# Mutating a minibinder against a Chloroflexota dCTP deaminase

The binder covers a patch of short strands and adjoining loops on dCTP deaminase from Chloroflexota. Valine, proline, phenylalanine and alanine side chains lie on this surface among glutamine, glutamate and arginine. The binder is a 63-residue minibinder that meets the patch with two helices and the loop that follows the second.

Target sequence: MILSDNDLRESLKSQHIKVDPLPDLNSQLGPASLDFRLGHELRVFDYGRRGYIDTREEVPEDLFRTINIQDNEPFVIQPGELVLANTFESLEIPPDLLARLDGRSSLGRLGIIVHGTAGLFHPGWRGKPTLELANLGRMAVALYPMMKICTFTFHKLTDSSSRPYGDTINPKYMNQKTPAPSKLWAEFSQENP

Starting binder sequence: MSRRDRRRIYDSFEFVYRWMVRQGKEVTPETLLRQFRRQVNKFYLVSDRYLLRQARRVLRDLQ

Predicted complex (target, then binder):
Amino acid sequence: MILSDNDLRESLKSQHIKVDPLPDLNSQLGPASLDFRLGHELRVFDYGRRGYIDTREEVPEDLFRTINIQDNEPFVIQPGELVLANTFESLEIPPDLLARLDGRSSLGRLGIIVHGTAGLFHPGWRGKPTLELANLGRMAVALYPMMKICTFTFHKLTDSSSRPYGDTINPKYMNQKTPAPSKLWAEFSQENP
Amino acid sequence: MSRRDRRRIYDSFEFVYRWMVRQGKEVTPETLLRQFRRQVNKFYLVSDRYLLRQARRVLRDLQ
Repeated sequence: MILSDNDLRESLKSQHIKVDPLPDLNSQLGPASLDFRLGHELRVFDYGRRGYIDTREEVPEDLFRTINIQDNEPFVIQPGELVLANTFESLEIPPDLLARLDGRSSLGRLGIIVHGTAGLFHPGWRGKPTLELANLGRMAVALYPMMKICTFTFHKLTDSSSRPYGDTINPKYMNQKTPAPSKLWAEFSQENP
Repeated sequence: MSRRDRRRIYDSFEFVYRWMVRQGKEVTPETLLRQFRRQVNKFYLVSDRYLLRQARRVLRDLQ
């Protein structure tokens, strides 16, 4: 079951769904969805370090640069650029819900995607959602902090998960406060005989 | 540097210039380059010398 706007109002009021800061319902609440805003912190690849990523190697921290953009100051994302960002809001998902992140059609029509494959947020997940901003178009696009950047829908499970996200052996992306780089390499390290 | 990259640098400077004017900021080649470096990451490795030359060109064209 997808939560309606009235269900979302109730869930936010009761803190069953925890969003910090609390959304402005006049601007961020849709008919069955909740818009989140672009944060101020970006992680960009330092193209001068090297031109490749080996998925079996730990990604060096110095492969990234952190950029903090100010209010009313845009980040201009170029064609072919991939940038990690987060939402301004943090989110905590209860055990009986899962959340799905979608891009906004207005941004998609400009060639901007906001996630590659990270659209599913499991029960028990918490943190600031990480966005994978990419410009698939042919024109540079200016993105501003605090603009509505993505949309969440919330889905009630028919039965609570027996394995909420925090209960997995290695929850790679729990409690994110900054845009988080890939931890794919950890899957190969744990698989050593 | 590719012809496409040169075009994108120019267009990005034009955007930054227009943005600075709308903000009421003073625009010189040096302030325009400084703001470009804050808003545009892709051309991080391009030298300040080259970029400053492009900033001057954009200002000549748009002022």

Every structure and every effect on binding described here is predicted by computation rather than measured. Each mutant is made from the best design so far and compared with it.

## The helices beside target Gln78 and Glu73

S12T, in the binder's first helix, is predicted to stabilize the complex. Ser12 hydrogen-bonds to target Gln78, and Thr12 keeps that bond while adding a methyl group. Elsewhere, binder Val40 loses its contact with target Val76. A slightly fuller side chain may sit better here, although the contacts show no clear reason for the gain. S12T is carried forward.

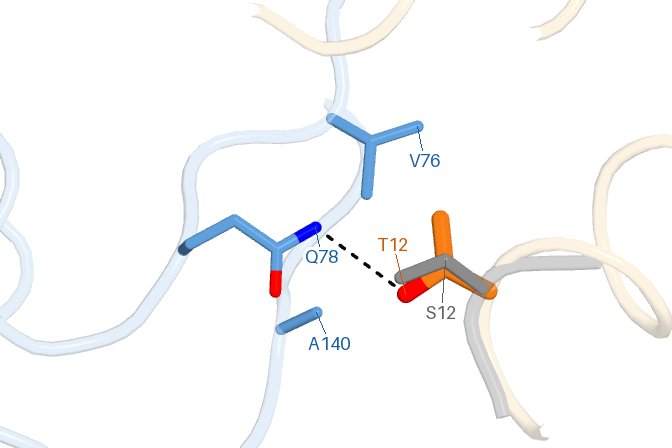
S12T, with the old side chain in gray, the new one in orange, and target Val76, Gln78 and Ala140 in blue. The close-ups each come from a single predicted structure, whose polar contacts are dashed; the text follows the consensus of the predictions, so the two can differ.

In the second helix, Q35R leaves the ranking about where it was. The hydrogen bond from Gln35 to target Glu73 becomes a salt bridge, binder Val40 regains target Val76, and binder Phe43 reaches target Tyr47 and Gly80. However, binder Thr12 and Lys42 both let go of target Gln78, and Lys42 also loses its bond to the backbone of target Pro79. The gains and losses may cancel. Gln35 stays.

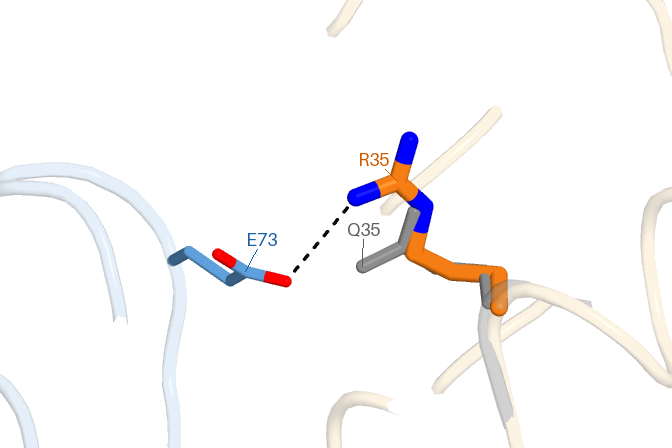
Q35R beside target Glu73.

## The loop over target Val44 and Phe75

The N41M mutant ranks lower. In the binder's loop, Asn41 rests against target Val44 and Phe75 and hydrogen-bonds to target Arg65. Methionine keeps the nonpolar contacts and adds target Ile67, but gives up the hydrogen bond. This suggests that extra hydrophobic contact does not make up for losing a polar group at a site of mixed character. Asn41 is retained.

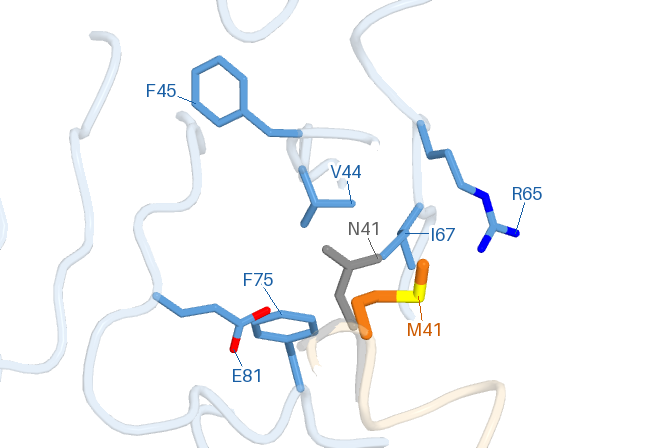
N41M among target Val44, Phe45, Arg65, Ile67, Phe75 and Glu81.

## The helices along target Asn72 to Gln78

T12N makes no appreciable difference to predicted stability. Asn12 hydrogen-bonds to target Gln78 just as threonine does, while binder Val40 picks up target Val76 and binder Phe43 slips off Gln78. Since asparagine matches threonine, the earlier gain over serine probably does not require threonine's branched shape. A polar side chain a little larger than serine may be enough. The design keeps Thr12.

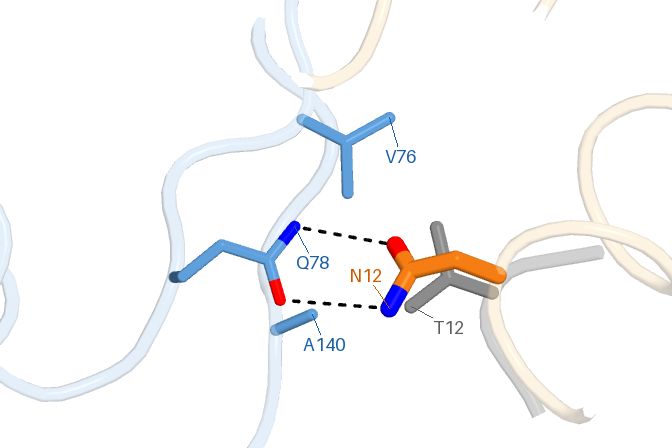
T12N with target Val76, Gln78 and Ala140.

One turn along the first helix, F15V is predicted to destabilize the complex. The ring of Phe15 covers a nonpolar patch formed by target Pro74, Val76 and Ala142. The shorter valine loses Pro74 and only grazes the other two. A new contact between binder Gln39 and target Glu73 apparently cannot compensate for leaving this patch poorly covered, and Phe15 stays.

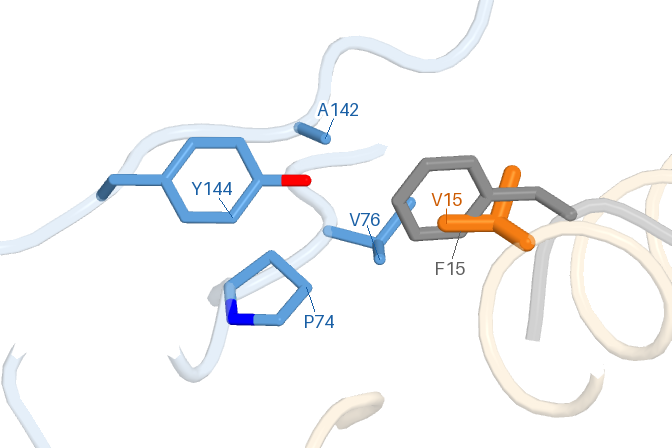
F15V facing target Pro74, Val76, Ala142 and Tyr144.

Q39M, at the end of the second helix, ranks higher. Like glutamine, Met39 lies against target Pro74 and makes a main-chain hydrogen bond with the backbone of target Val76. Methionine offers similar reach without the polar amide, which plausibly suits the hydrocarbon ring of a proline. Binder Tyr44 also gains hydrogen bonds to the backbone of target Tyr47 and Gly48, so part of the benefit may arise in the loop. Met39 joins Thr12 in the best design so far.

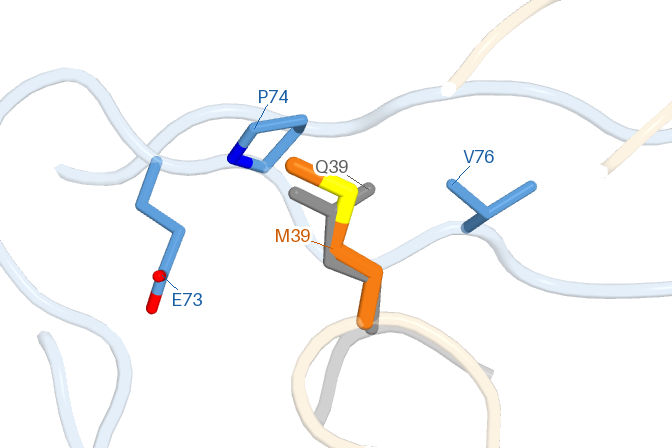
Q39M next to target Glu73, Pro74 and Val76.

With F15K, the design ranks far lower. Phenylalanine sits on target Pro74, Val76 and Ala142, whereas the lysine mutant cannot be placed reliably on the target, so its contacts are unknown. A likely cause is the cost of bringing a charge onto a nonpolar patch, added to the loss of the ring. The mutation is dropped.

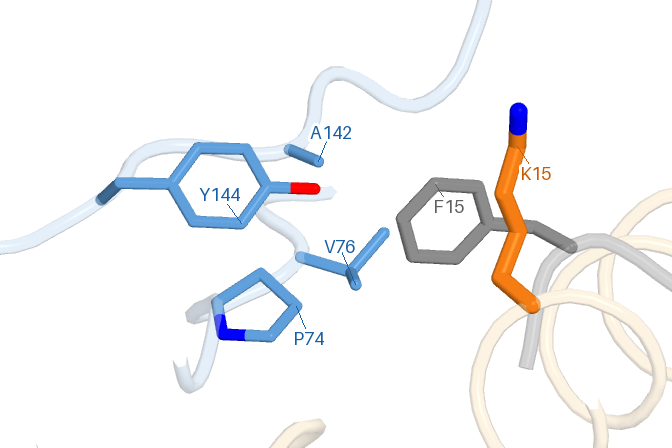
F15K with target Pro74, Val76, Ala142 and Tyr144.

The prediction for W19M, further along the first helix, is a less stable complex. Trp19 lies across target Glu73 and Pro74 and hydrogen-bonds to the backbone of target Asn72. Methionine keeps only the Pro74 contact. Binder Gln23 takes over the bonding to Asn72 without rescuing the mutant, which suggests that the broad face of the indole ring matters in itself. Trp19 remains.

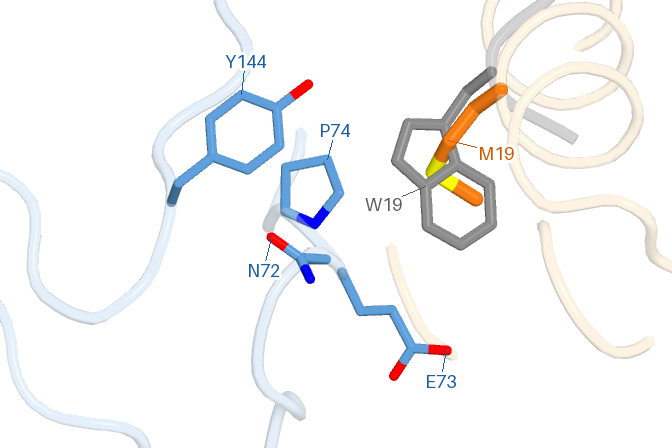
W19M near target Asn72, Glu73, Pro74 and Tyr144.

## Around target Arg65 and Glu73

Back in the binder's loop, N41H is predicted to stabilize the complex. In the best design so far, Asn41 touches target Val44 and Phe75 and hydrogen-bonds to target Arg65 and the backbone of target Phe45. Histidine keeps all of this except the Arg65 bond. Meanwhile, binder Thr12 settles against target Val76, and binder Val40 against target Gln78.

Histidine and methionine both lack the Arg65 bond when introduced, so that loss alone cannot explain the result for N41M. Histidine may fit because it combines a flat packing surface with the ability to hydrogen-bond. N41H is carried forward.

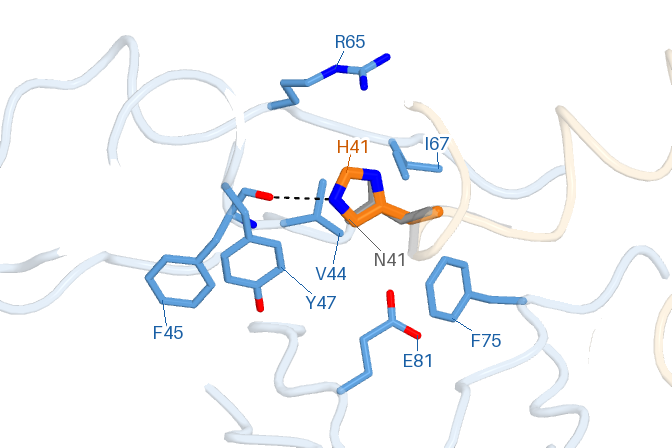
N41H among target Val44, Phe45, Arg65, Ile67 and Phe75.

R38K, in the second helix, ranks lower. Arg38 forms a salt bridge with target Glu73, while lysine makes only glancing contact with Glu73 and target Ile67. The loop's contacts change too: binder His41 loses target Phe45 and Phe75, and binder Lys42 leaves target Gln78 and comes near the like charge of target Arg65. Positive charge alone seems insufficient here, with arginine's longer reach and broad guanidinium group probably making the difference. Arg38 is kept.

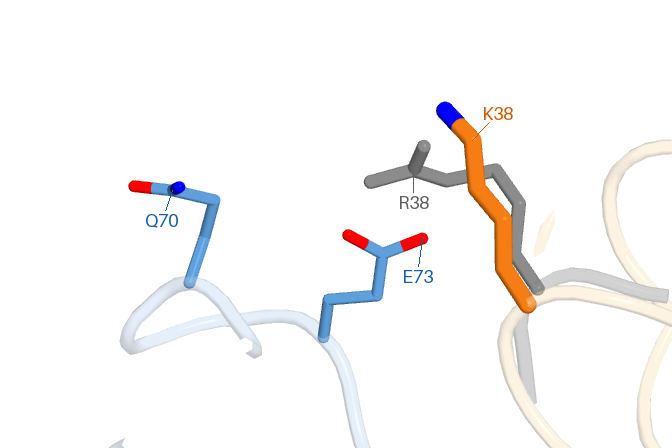
R38K with target Gln70 and Glu73.

## Around target Gln78 and Pro79

Near the start of the first helix, R8L moves the design up the ranking. Arg8 leans on target Pro79 and hydrogen-bonds to the backbone of target Arg138. Leucine keeps the proline contact and gives up the bond, while binder His41 gains a hydrogen bond to target Arg65. Removing a positive charge from the neighborhood of Arg138 may be worth more than the lost bond. Leu8 becomes part of the best design so far.

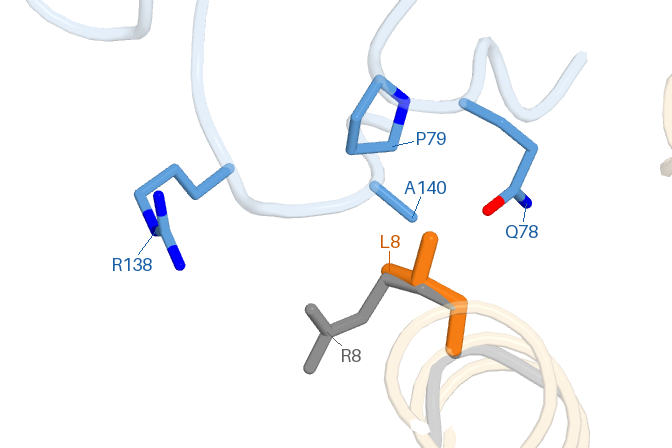
R8L beside target Gln78, Pro79, Arg138 and Ala140.

The loop mutation V40T is predicted to be about neutral. Val40 rests on target Gln78. Threonine, similar in shape, hydrogen-bonds to Gln78 and to the backbone of target Val76, and also touches Val76, while binder Met39 loses a packing contact it has by now made with that residue. The new bonds may only repay the cost of taking a hydroxyl group out of water. Val40 stays.

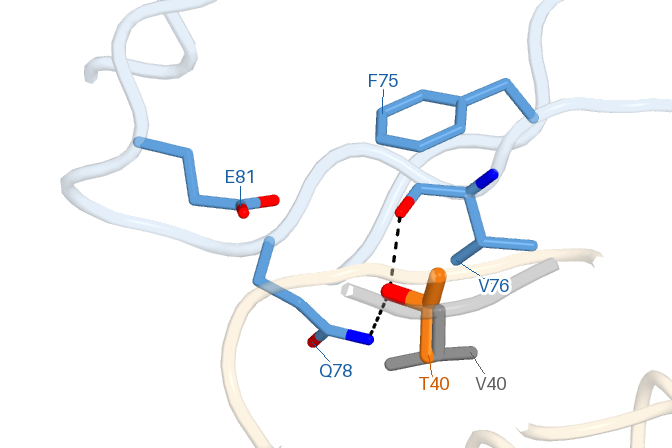
V40T with target Phe75, Val76, Gln78 and Glu81.

## Basic residues on the binder and the target

R18K ranks about level with the best design so far. Neither arginine nor lysine makes a lasting contact with the target from this position in the first helix. The same exchange is costly at binder position 38, so its effect seems to depend on whether the arginine has a partner. Arg18 is left in place.

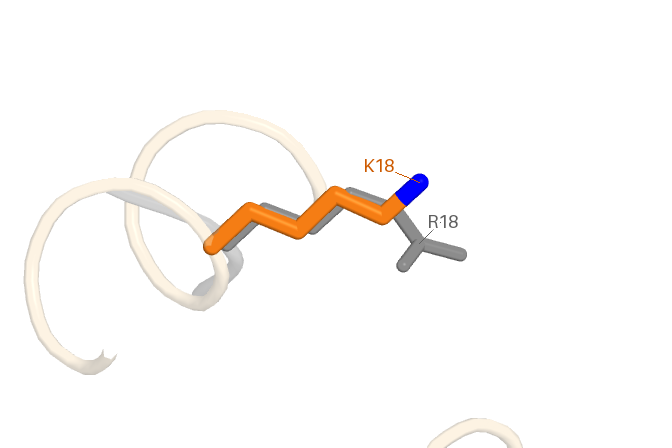
R18K, with no target residue close enough to be drawn.

In the loop, H41R is predicted to destabilize the complex. His41 now lies against target Ile67 and Phe75 and hydrogen-bonds to target Arg65. Arginine preserves the packing but replaces the bond with a positive charge close to Arg65, so repulsion is the likely cause. Binder Arg4 gains a contact with target Arg138, apparently too little to compensate. His41 is retained.

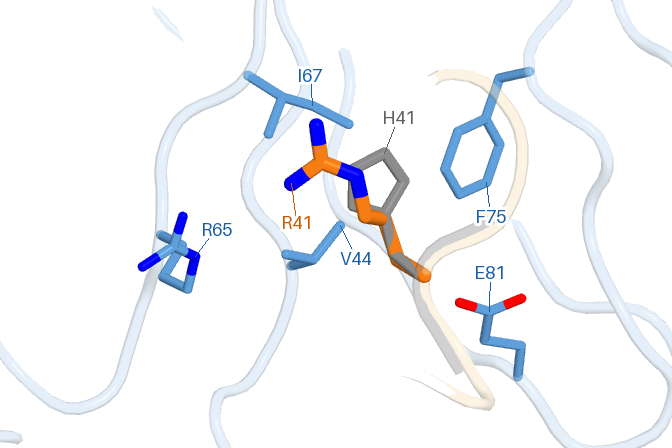
H41R among target Val44, Arg65, Ile67, Phe75 and Glu81.

Predicted stability is essentially unchanged by L8N. Asparagine rests on target Pro79 as leucine does. Because a neutral polar residue does about as well as a hydrophobic one, the gain from R8L more likely comes from removing arginine than from adding nonpolar surface. Leu8 stays.

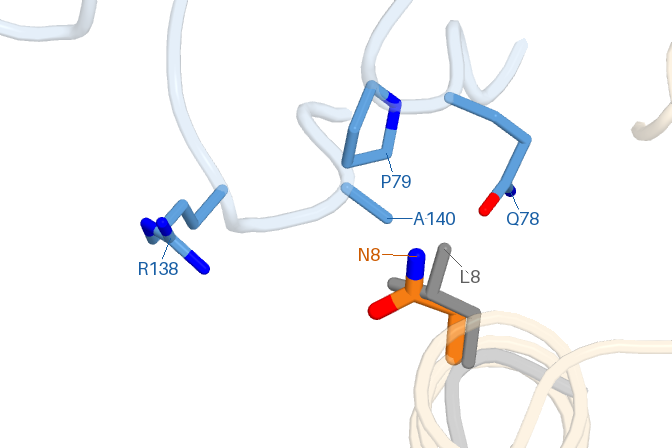
L8N beside target Gln78, Pro79, Arg138 and Ala140.

## The whole interface

The best design overall carries R8L, S12T, Q39M and N41H. It ranks far higher than the starting design, and its interface is predicted with confidence.

Final binder sequence: MSRRDRRLIYDTFEFVYRWMVRQGKEVTPETLLRQFRRMVHKFYLVSDRYLLRQARRVLRDLQ

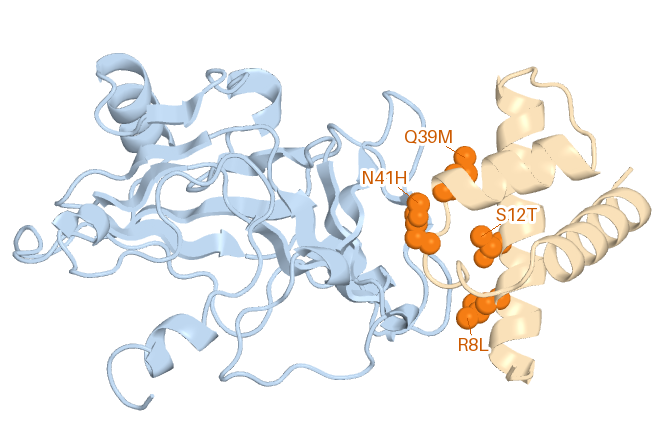
The final complex, with the target in pale blue, the binder in pale orange, and the side chains that differ from the start as orange spheres.

The predictions favor a binder that covers target Pro74, Val76 and Ala142 with large nonpolar side chains. Binder Phe15 and Trp19 supply aromatic rings, and Met39 adds packing while its backbone pairs with that of target Val76. Beside this core, arginine at binder position 38 holds a salt bridge with target Glu73 that lysine fails to reproduce.

Around the core, the predictions favor neutral residues. Binder position 12 suits threonine or asparagine, bonded to target Gln78, and position 8 takes leucine or asparagine against target Pro79. Histidine is the best residue tried at binder position 41, where target Phe75 and Arg65 seem to call for both packing and polarity.

The changes to avoid in the binder are a smaller, nonaromatic side chain at position 15 or 19, methionine at 41, and above all lysine at 15. Arginine is also disfavored at positions 8 and 41, which lie near the target's own arginines. An added polar interaction is no guarantee of progress, since neither a salt bridge from position 35 nor hydrogen bonds from position 40 improve predicted binding.